A histidine is the signature residue of this target, an HPt domain-containing protein from Desulfovibrionaceae, since domains of this family typically use one to relay a phosphoryl group.

The target sequence, which may be one domain of the full protein, is: MEKNMDFIDGSERFDLQSALDRFSGDHELLEEAISIFKEEAVKHLEGIQANMDQNELKIISEKAHTLKGECGAVGAVKAQAISLTVEKSANGGDFVEVQKLFPLLEKEILLAIKLLPEVRKQLNS

The starting binder, a helical miniprotein of 86 residues, is: MDKKEAARKLLAVLVKFLRAFRKALKSGDKGAIPRYSEEFEEQAKELRKIKKEIQEDDEDGDIIDFLMKRLEAYAVEFIIAIRASR

The two are predicted to dock like this:
């Protein structure tokens, strides 16, 4: 239990109460948003990866922008912050910084996909 | 009205349309879908204006962008489904 405690580190990584409040307390809408996030976030992450191999910073910025909104909607606040930094770095032409950030973004997106369903179940109604 | 309150009201409107489109898609209610699509498009101009007013608050604006894109995708997906069923 304690060794699998990414749920407990939720205040720095996740803020689903704010996400639920944005959905006016509607758990079913938040659950649907999480389901969409799980399907689409991986695609955008893979799109960033593929465009790093081709040094396409404009496309990377666009996909990071979309990831930022997806993460914000479901309360994946750490992944959201990293997505913002990737977007800004790509817009600024800083490919080296994008390369440094990508493993961190990948980690947080995958953690969000794994953990958000359980963190949502821990919310008060 | 401050920008955060405007963003929260805009999000509430988007949530209502998202619920309406999702329900219509699941039920196959052909009569509701053109009506909801027309209502969304009429409000879309005002929604985009409000979004521009909150652009300095990147967090709320980004979430709104995502939700608006999702609602538009639902509307397109639903129109395609209706045409295929005929």
């Amino acid at each position: 239990m304690e060794k699998n405690m990414d749920f407990i580190d939720g205040s720095e990584r996740f803020d689903l109460q704010s996400a639920l409040d944005r959905f006016s307390g509607d758990h079913e809408l938040l659950e649907e948003a999480i389901s969409i996030f799980k399907e689409e976030a991986v695609k955008h992450l893979e799109g960033i990866q593929a465009n790093m191999d081709q040094n396409e910073l404009k496309i990377i910025s666009e996909k990071a922008h979309t990831l930022k909104g997806e993460c914000g909607a479901v309360g994946a606040v750490k992944a959201q912050a990293i997505s913002l930094t990737v977007e800004k770095s790509a817009n600024g032409g800083d490919f080296v910084e994008v390369q440094k950030l990508f493993p961190l973004l990948e980690k947080e997106i995958l953690l969000a996909i794994k953990l958000l369903p359980e963190v949502r179940k821990q919310l008060n109604s | 009205m401050d920008k955060k309150e405007a963003a929260r009201k805009l999000l509430a409107v988007l949530v209502k349309f998202l619920r309406a489109f999702r329900k219509a898609l699941k039920s196959g209610d052909k009569g509701a879908i053109p009506r909801y699509s027309e209502e969304f498009e009429e409000q879309a101009k005002e929604l985009r204006k409000i979004k521009k007013e909150i652009q300095e608050d990147d967090e709320d604006g980004d979430i709104i962008d995502f939700l608006m894109k999702r609602l538009e995708a639902y509307a397109v997906e639903f129109i395609i489904a209706i045409r295929a069923s005929r």

Every structure and binding effect described here comes from computation, not measurement. The starting binder has no reliably predicted position on the target. Each mutant is compared with the parent sequence, the best design up to that point, and its mutations are discarded unless it becomes the new parent. All mutations are in the binder.

What does Arg19Lys/Arg48Lys do? The modelled interaction stays about the same. Both mutations preserve a positive charge. Lys19, in helix 1, only grazes target Glu32, and Lys48, in helix 2, makes no lasting contact.

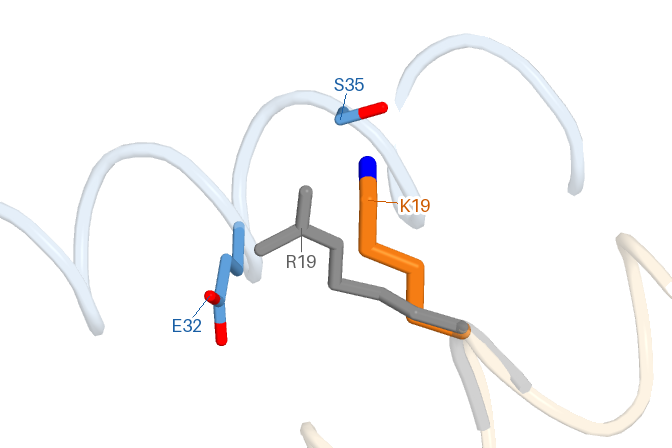
Arg19Lys near target Glu32 and Ser35, with the old side chain in gray, the new one in orange and target residues in blue. These views use one predicted model apiece and draw its polar contacts as dashes; the description keeps to bonds found in a majority of the models.

How does Glu59Gln/Phe66Glu fare? The predicted effect is negative. Helix 3 loses one acid and gains another in place of an aromatic ring, but neither parent nor mutant docks reliably, so contacts cannot explain the result.

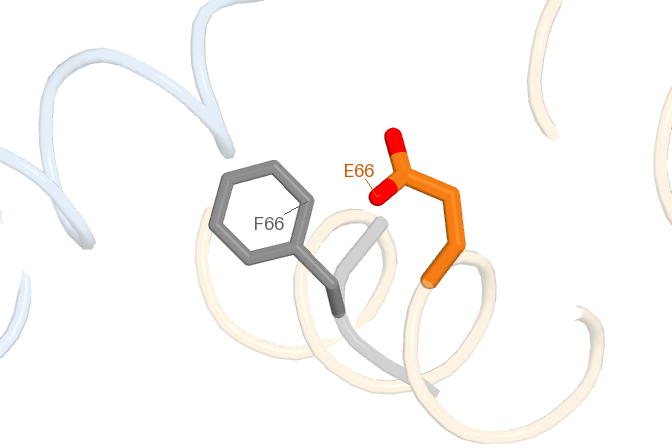
Phe66Glu, with no target residue close enough to be drawn.

What follows from Leu18His/Asp58Pro? The modelled interaction weakens. A hydrophobic residue in helix 1 turns polar and a loop gains a rigid proline. The binder's position remains uncertain, and either change could be responsible.

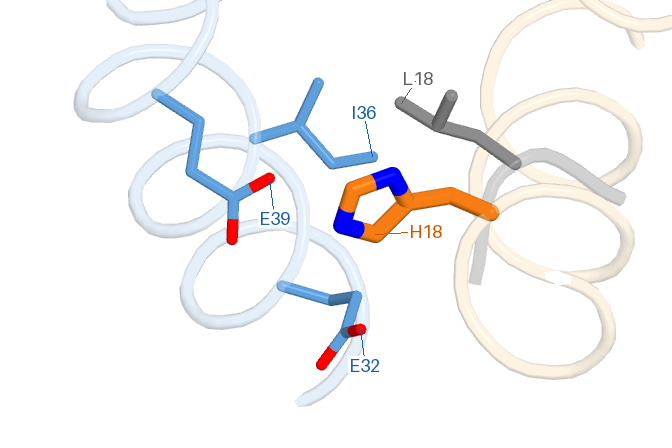
Leu18His near target Glu32, Ile36 and Glu39.

How does the binder respond to Arg22Met/Arg70Tyr? The predicted effect is negative. Helices 1 and 3 each give up a positive charge, which may matter against an acidic target, though there are no dependable contacts to confirm this.

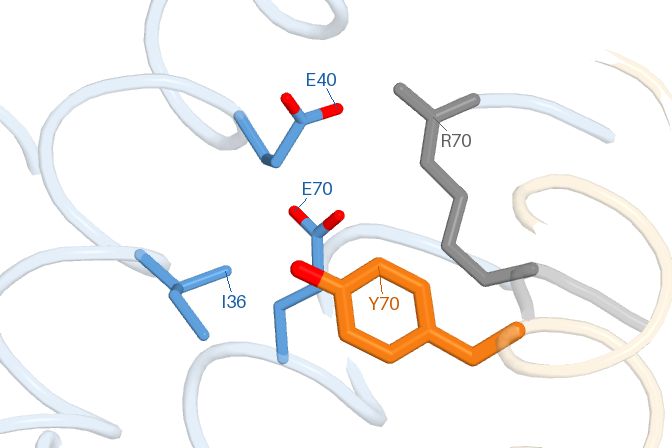
Arg70Tyr near target Ile36, Glu40 and Glu70.

What happens with Ile63Tyr/Phe66His? The modelled interaction gets weaker. Neighboring hydrophobic side chains on helix 3 become more polar, and the one at 63 becomes bulkier. Again, no settled binding mode shows why this matters.

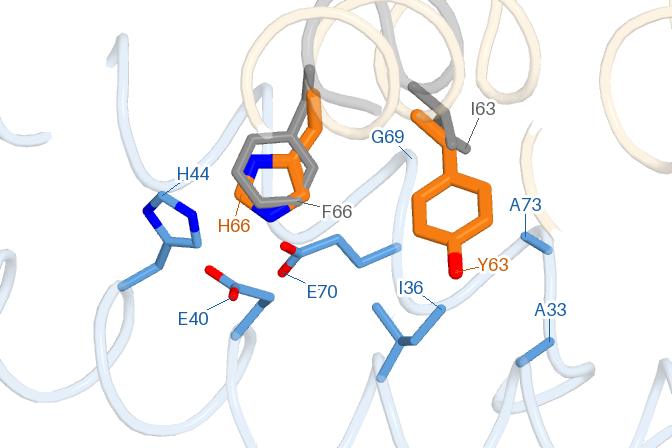
Ile63Tyr/Phe66His near target Ile36, Gly69, Glu70 and Ala73.

Where does Arg19Glu/Asp62Asn lead? Its predicted effect is negative. The charge at 19 in helix 1 is reversed and that at 62 in helix 3 is removed. Repulsion from target acids is conceivable, but the placement is too uncertain to tell.

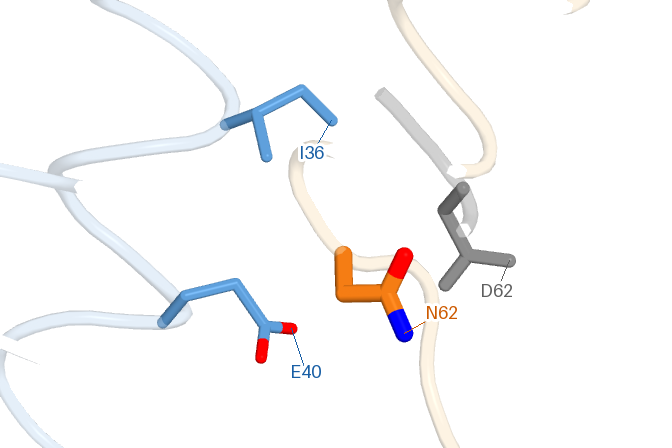
Arg19Glu/Asp62Asn, showing position 62 near target Ile36 and Glu40.

What comes of Leu11Ile/Lys69His? The modelled interaction is essentially unchanged. A leucine in helix 1 becomes its isomer, a lysine in helix 3 becomes a mostly neutral ring, and the binder still finds no definite position.

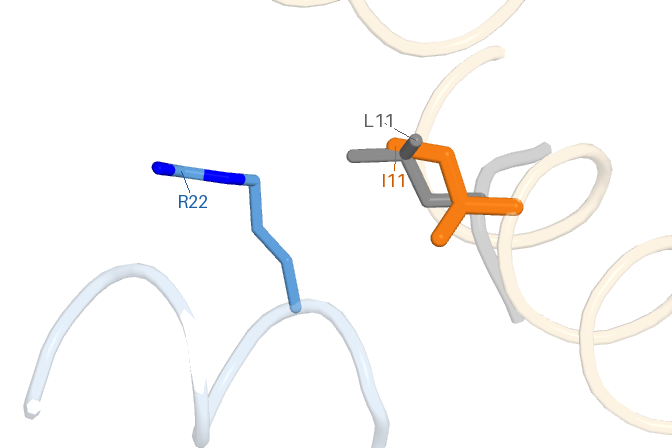
Leu11Ile near target Arg22.

And Arg19Lys/Phe66Arg? The modelled interaction becomes weaker, with docking still unresolved. Arg19Lys has already appeared in a neutral mutant, so suspicion falls on exchanging the ring at 66 for a long, charged side chain.

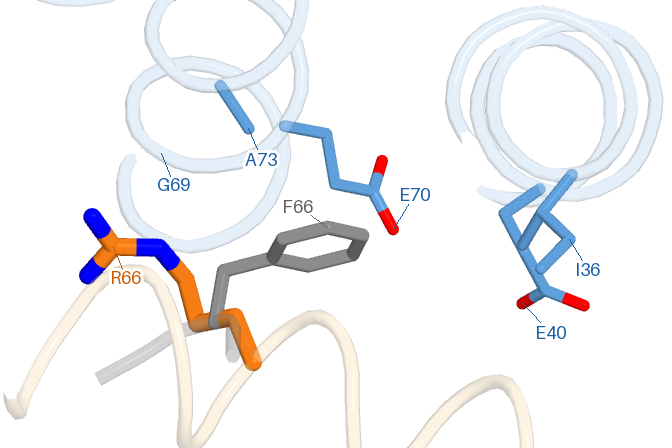
Phe66Arg near target Ile36, Glu40, Gly69, Glu70 and Ala73.

What is the effect of Ala12Lys/Lys69Ala? The modelled interaction gets stronger, and this mutant becomes the parent sequence. The binder now takes up a defined position, with Lys12 of helix 1 resting against target Ser24 and Leu29, while Ala69 in helix 3 has no steady partner. Lysine's long hydrocarbon stem may reach a surface that alanine cannot, though removing Lys69 could also contribute.

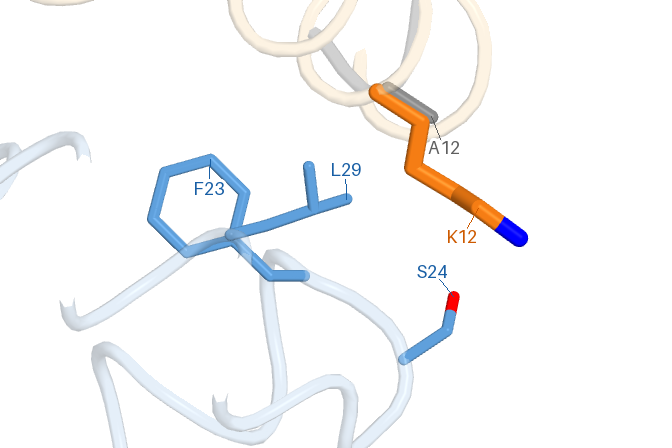
Ala12Lys near target Phe23, Ser24 and Leu29.

How does Arg8Lys/Phe66Tyr/Tyr74Trp compare? The predicted effect is negative, and the binding mode becomes uncertain. In the parent, Arg8 hydrogen-bonds to the backbone of target Asp21 and lies against target Arg22. Phe66 covers target Ile36, Glu40, Thr66, Gly69 and Glu70, while Tyr74 just brushes target Glu39. The shorter lysine may miss the backbone bond, but the larger rings could also be at fault.

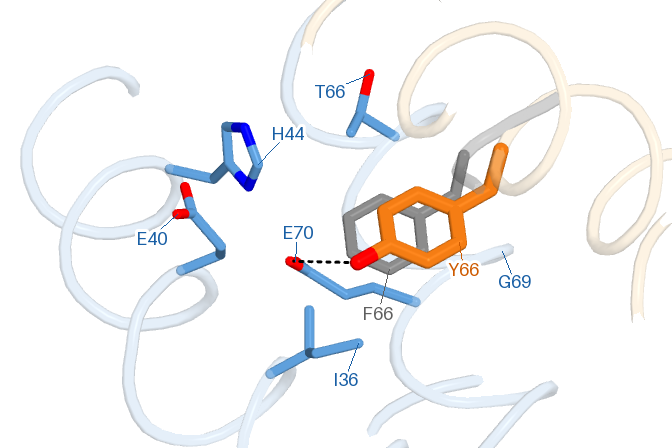
Phe66Tyr near target Ile36, Glu40, Thr66, Gly69 and Glu70.

What about Lys4Gln/Phe66Tyr? The modelled interaction weakens. Position 4 in helix 1 has no steady contact before or after. Tyr66 stays on target Gly69 and Glu70 but lacks the phenylalanine's contacts with Ile36, Glu40 and Thr66, suggesting that the added hydroxyl shifts the ring in this parent.

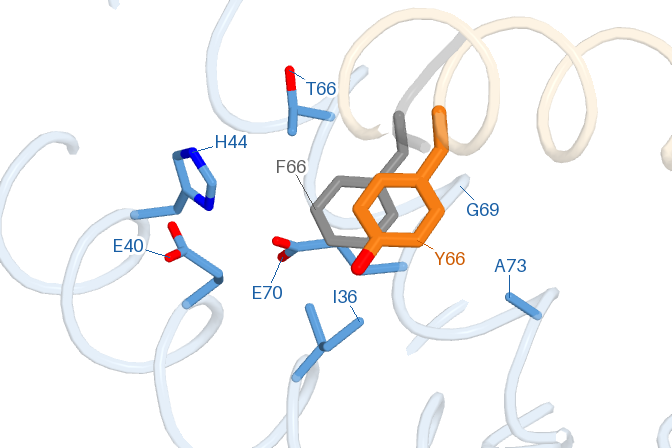
Phe66Tyr amid target Ile36, Glu40, Thr66, Gly69, Glu70 and Ala73.

What does Arg8Ser/Arg22Asn bring? The predicted effect is strongly negative, and the binder no longer docks reliably. Besides the backbone bond from Arg8, the parent has binder Arg22 forming salt bridges with target Glu32 and Glu39, hydrogen-bonding to Ser35 and lying against Ile36. Short, neutral side chains probably cannot replace this reach and charge, although the loss cannot be divided between them.

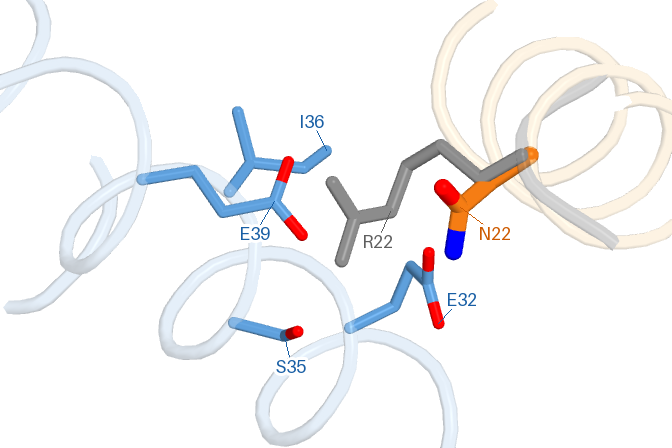
Arg22Asn near target Glu32, Ser35, Ile36 and Glu39, with the mutant overlaid on the parent's position.

How does Ile63Leu/Phe66Thr turn out? The modelled interaction gets much weaker, and the defined binding mode disappears. The parent's Ile63 fits against target Arg22, Gly72 and Ala73, next to the Phe66 ring on Gly69. Glycine and alanine leave a shallow surface for binder side chains to fill, which a reshaped residue at 63 and a small threonine at 66 probably do poorly.

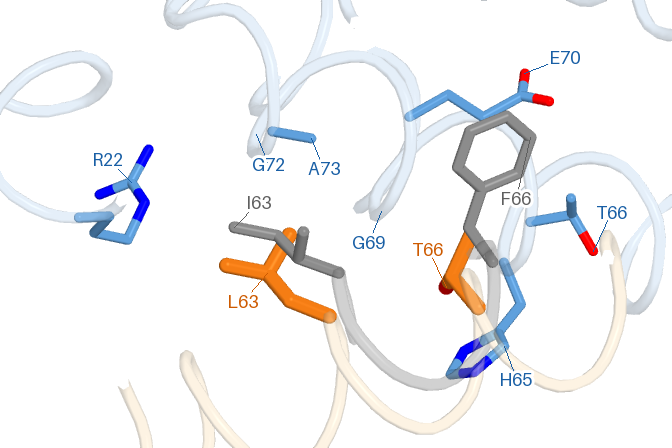
Ile63Leu/Phe66Thr near target Arg22, Gly69, Glu70, Gly72 and Ala73.

What results from Leu11Ile/Asp65Tyr? The predicted effect is negative, and the placement turns uncertain. In the parent, Leu11 sits against target Arg22 and Phe23, and Asp65 in helix 3 lightly touches target His65. Isoleucine's branch near the backbone may spoil the first fit, or tyrosine may crowd the histidine.

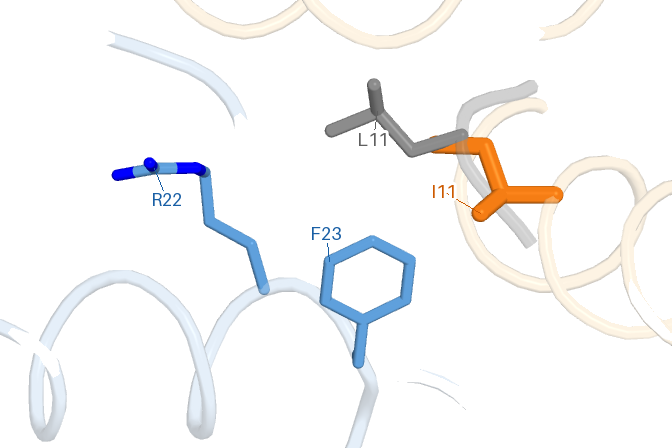
Leu11Ile near target Arg22 and Phe23.

What changes with Ile63Val/Phe66His? The modelled interaction is weaker. Val63 keeps target Gly72 and Ala73 but no longer reaches target Arg22, and His66 retains only Gly69 and Glu70. Binder Val15 also loses touch with target Glu32. Both new side chains are smaller, so looser packing is a likely cause.

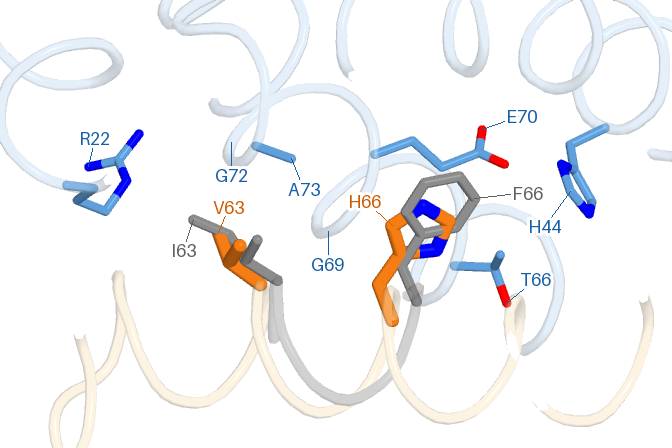
Ile63Val/Phe66His near target Arg22, Gly69, Glu70, Gly72 and Ala73.

How does Leu11Met/Arg70Gln perform? The predicted effect is positive, making this the new parent sequence. Locally, the contacts do not explain the gain: Met11 only skims target Phe23, and Gln70 stays against target Glu40 without the arginine's salt bridge. Elsewhere, binder Asp65 gains a hydrogen bond to target His65 and binder Tyr74 gains one to Glu40, while Phe66 leaves target Ile36 and Thr66. Helix 3 may have settled differently, in response to either mutation or both.

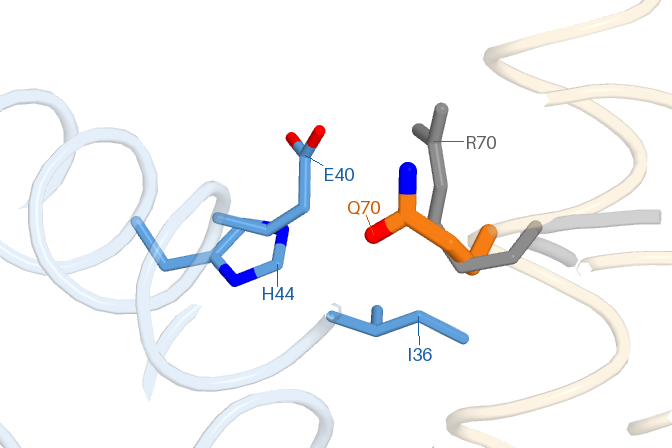
Arg70Gln near target Ile36, Glu40 and His44.

What happens with Lys4Gln/Ile33Met/Phe66Tyr? The modelled interaction strengthens, and all three mutations are kept. Neither position 4 nor position 33, in helix 2, steadily contacts the target before or after. Tyr66 preserves the ring's contacts with target Gly69 and Glu70 and adds Ala73. Lys4Gln/Phe66Tyr had a negative predicted effect in the previous parent, so the difference presumably lies in the Met11/Gln70 background, an indirect effect of Met33, or both.

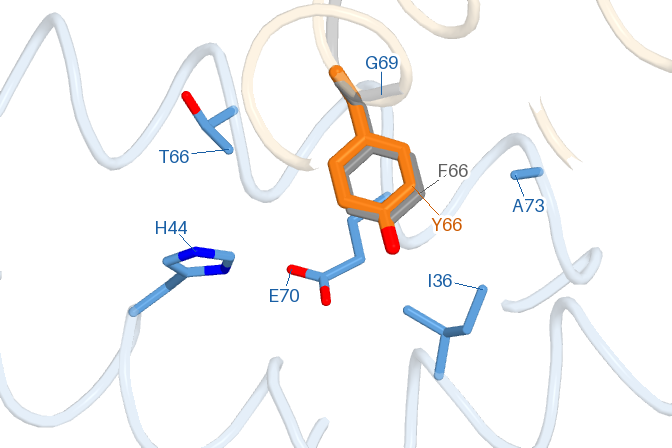
Phe66Tyr near target Ile36, Thr66, Gly69, Glu70 and Ala73.

This mutant is the best design overall, with a confidently modelled interface and a far stronger predicted interaction than the starting binder. It carries Lys4Gln/Leu11Met/Ala12Lys/Ile33Met/Phe66Tyr/Lys69Ala/Arg70Gln.

Its sequence is: MDKQEAARKLMKVLVKFLRAFRKALKSGDKGAMPRYSEEFEEQAKELRKIKKEIQEDDEDGDIIDYLMAQLEAYAVEFIIAIRASR

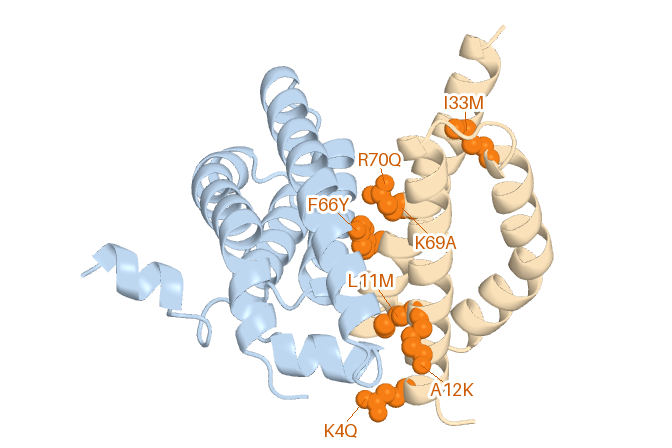
The final complex, with the target in pale blue, the binder in pale orange and side chains that differ from the start as orange spheres.

For this target, the predictions favor an interface carried by binder helices 1 and 3. On helix 1, they favor long, positive side chains: Arg8 for the backbone of target Asp21, Arg22 for target Glu32, Ser35 and Glu39, and Lys26 for Glu39. Hydrophobic packing accompanies these, with Met11 on target Arg22, Val15 and the stem of Lys12 on target Phe23 and Leu29, and Leu18 on target Ile36.

On helix 3, the predictions favor isoleucine at 63 and a large aromatic ring at 66 over the shallow patch around target Gly69, Gly72 and Ala73, with the choice of phenylalanine or tyrosine depending on the rest of the sequence. Acids meet the target's basic residues, binder Glu59 and Asp60 pairing with Arg22 and binder Asp62 with Lys68. Binder Asp65 hydrogen-bonds to target His65, and neutral, polar Gln70 and Tyr74 meet target Glu40.

The changes to avoid, as far as these combined mutations can show, are shortening the binder's arginines at 8 and 22, reshaping Ile63, and putting a smaller or charged side chain at 66.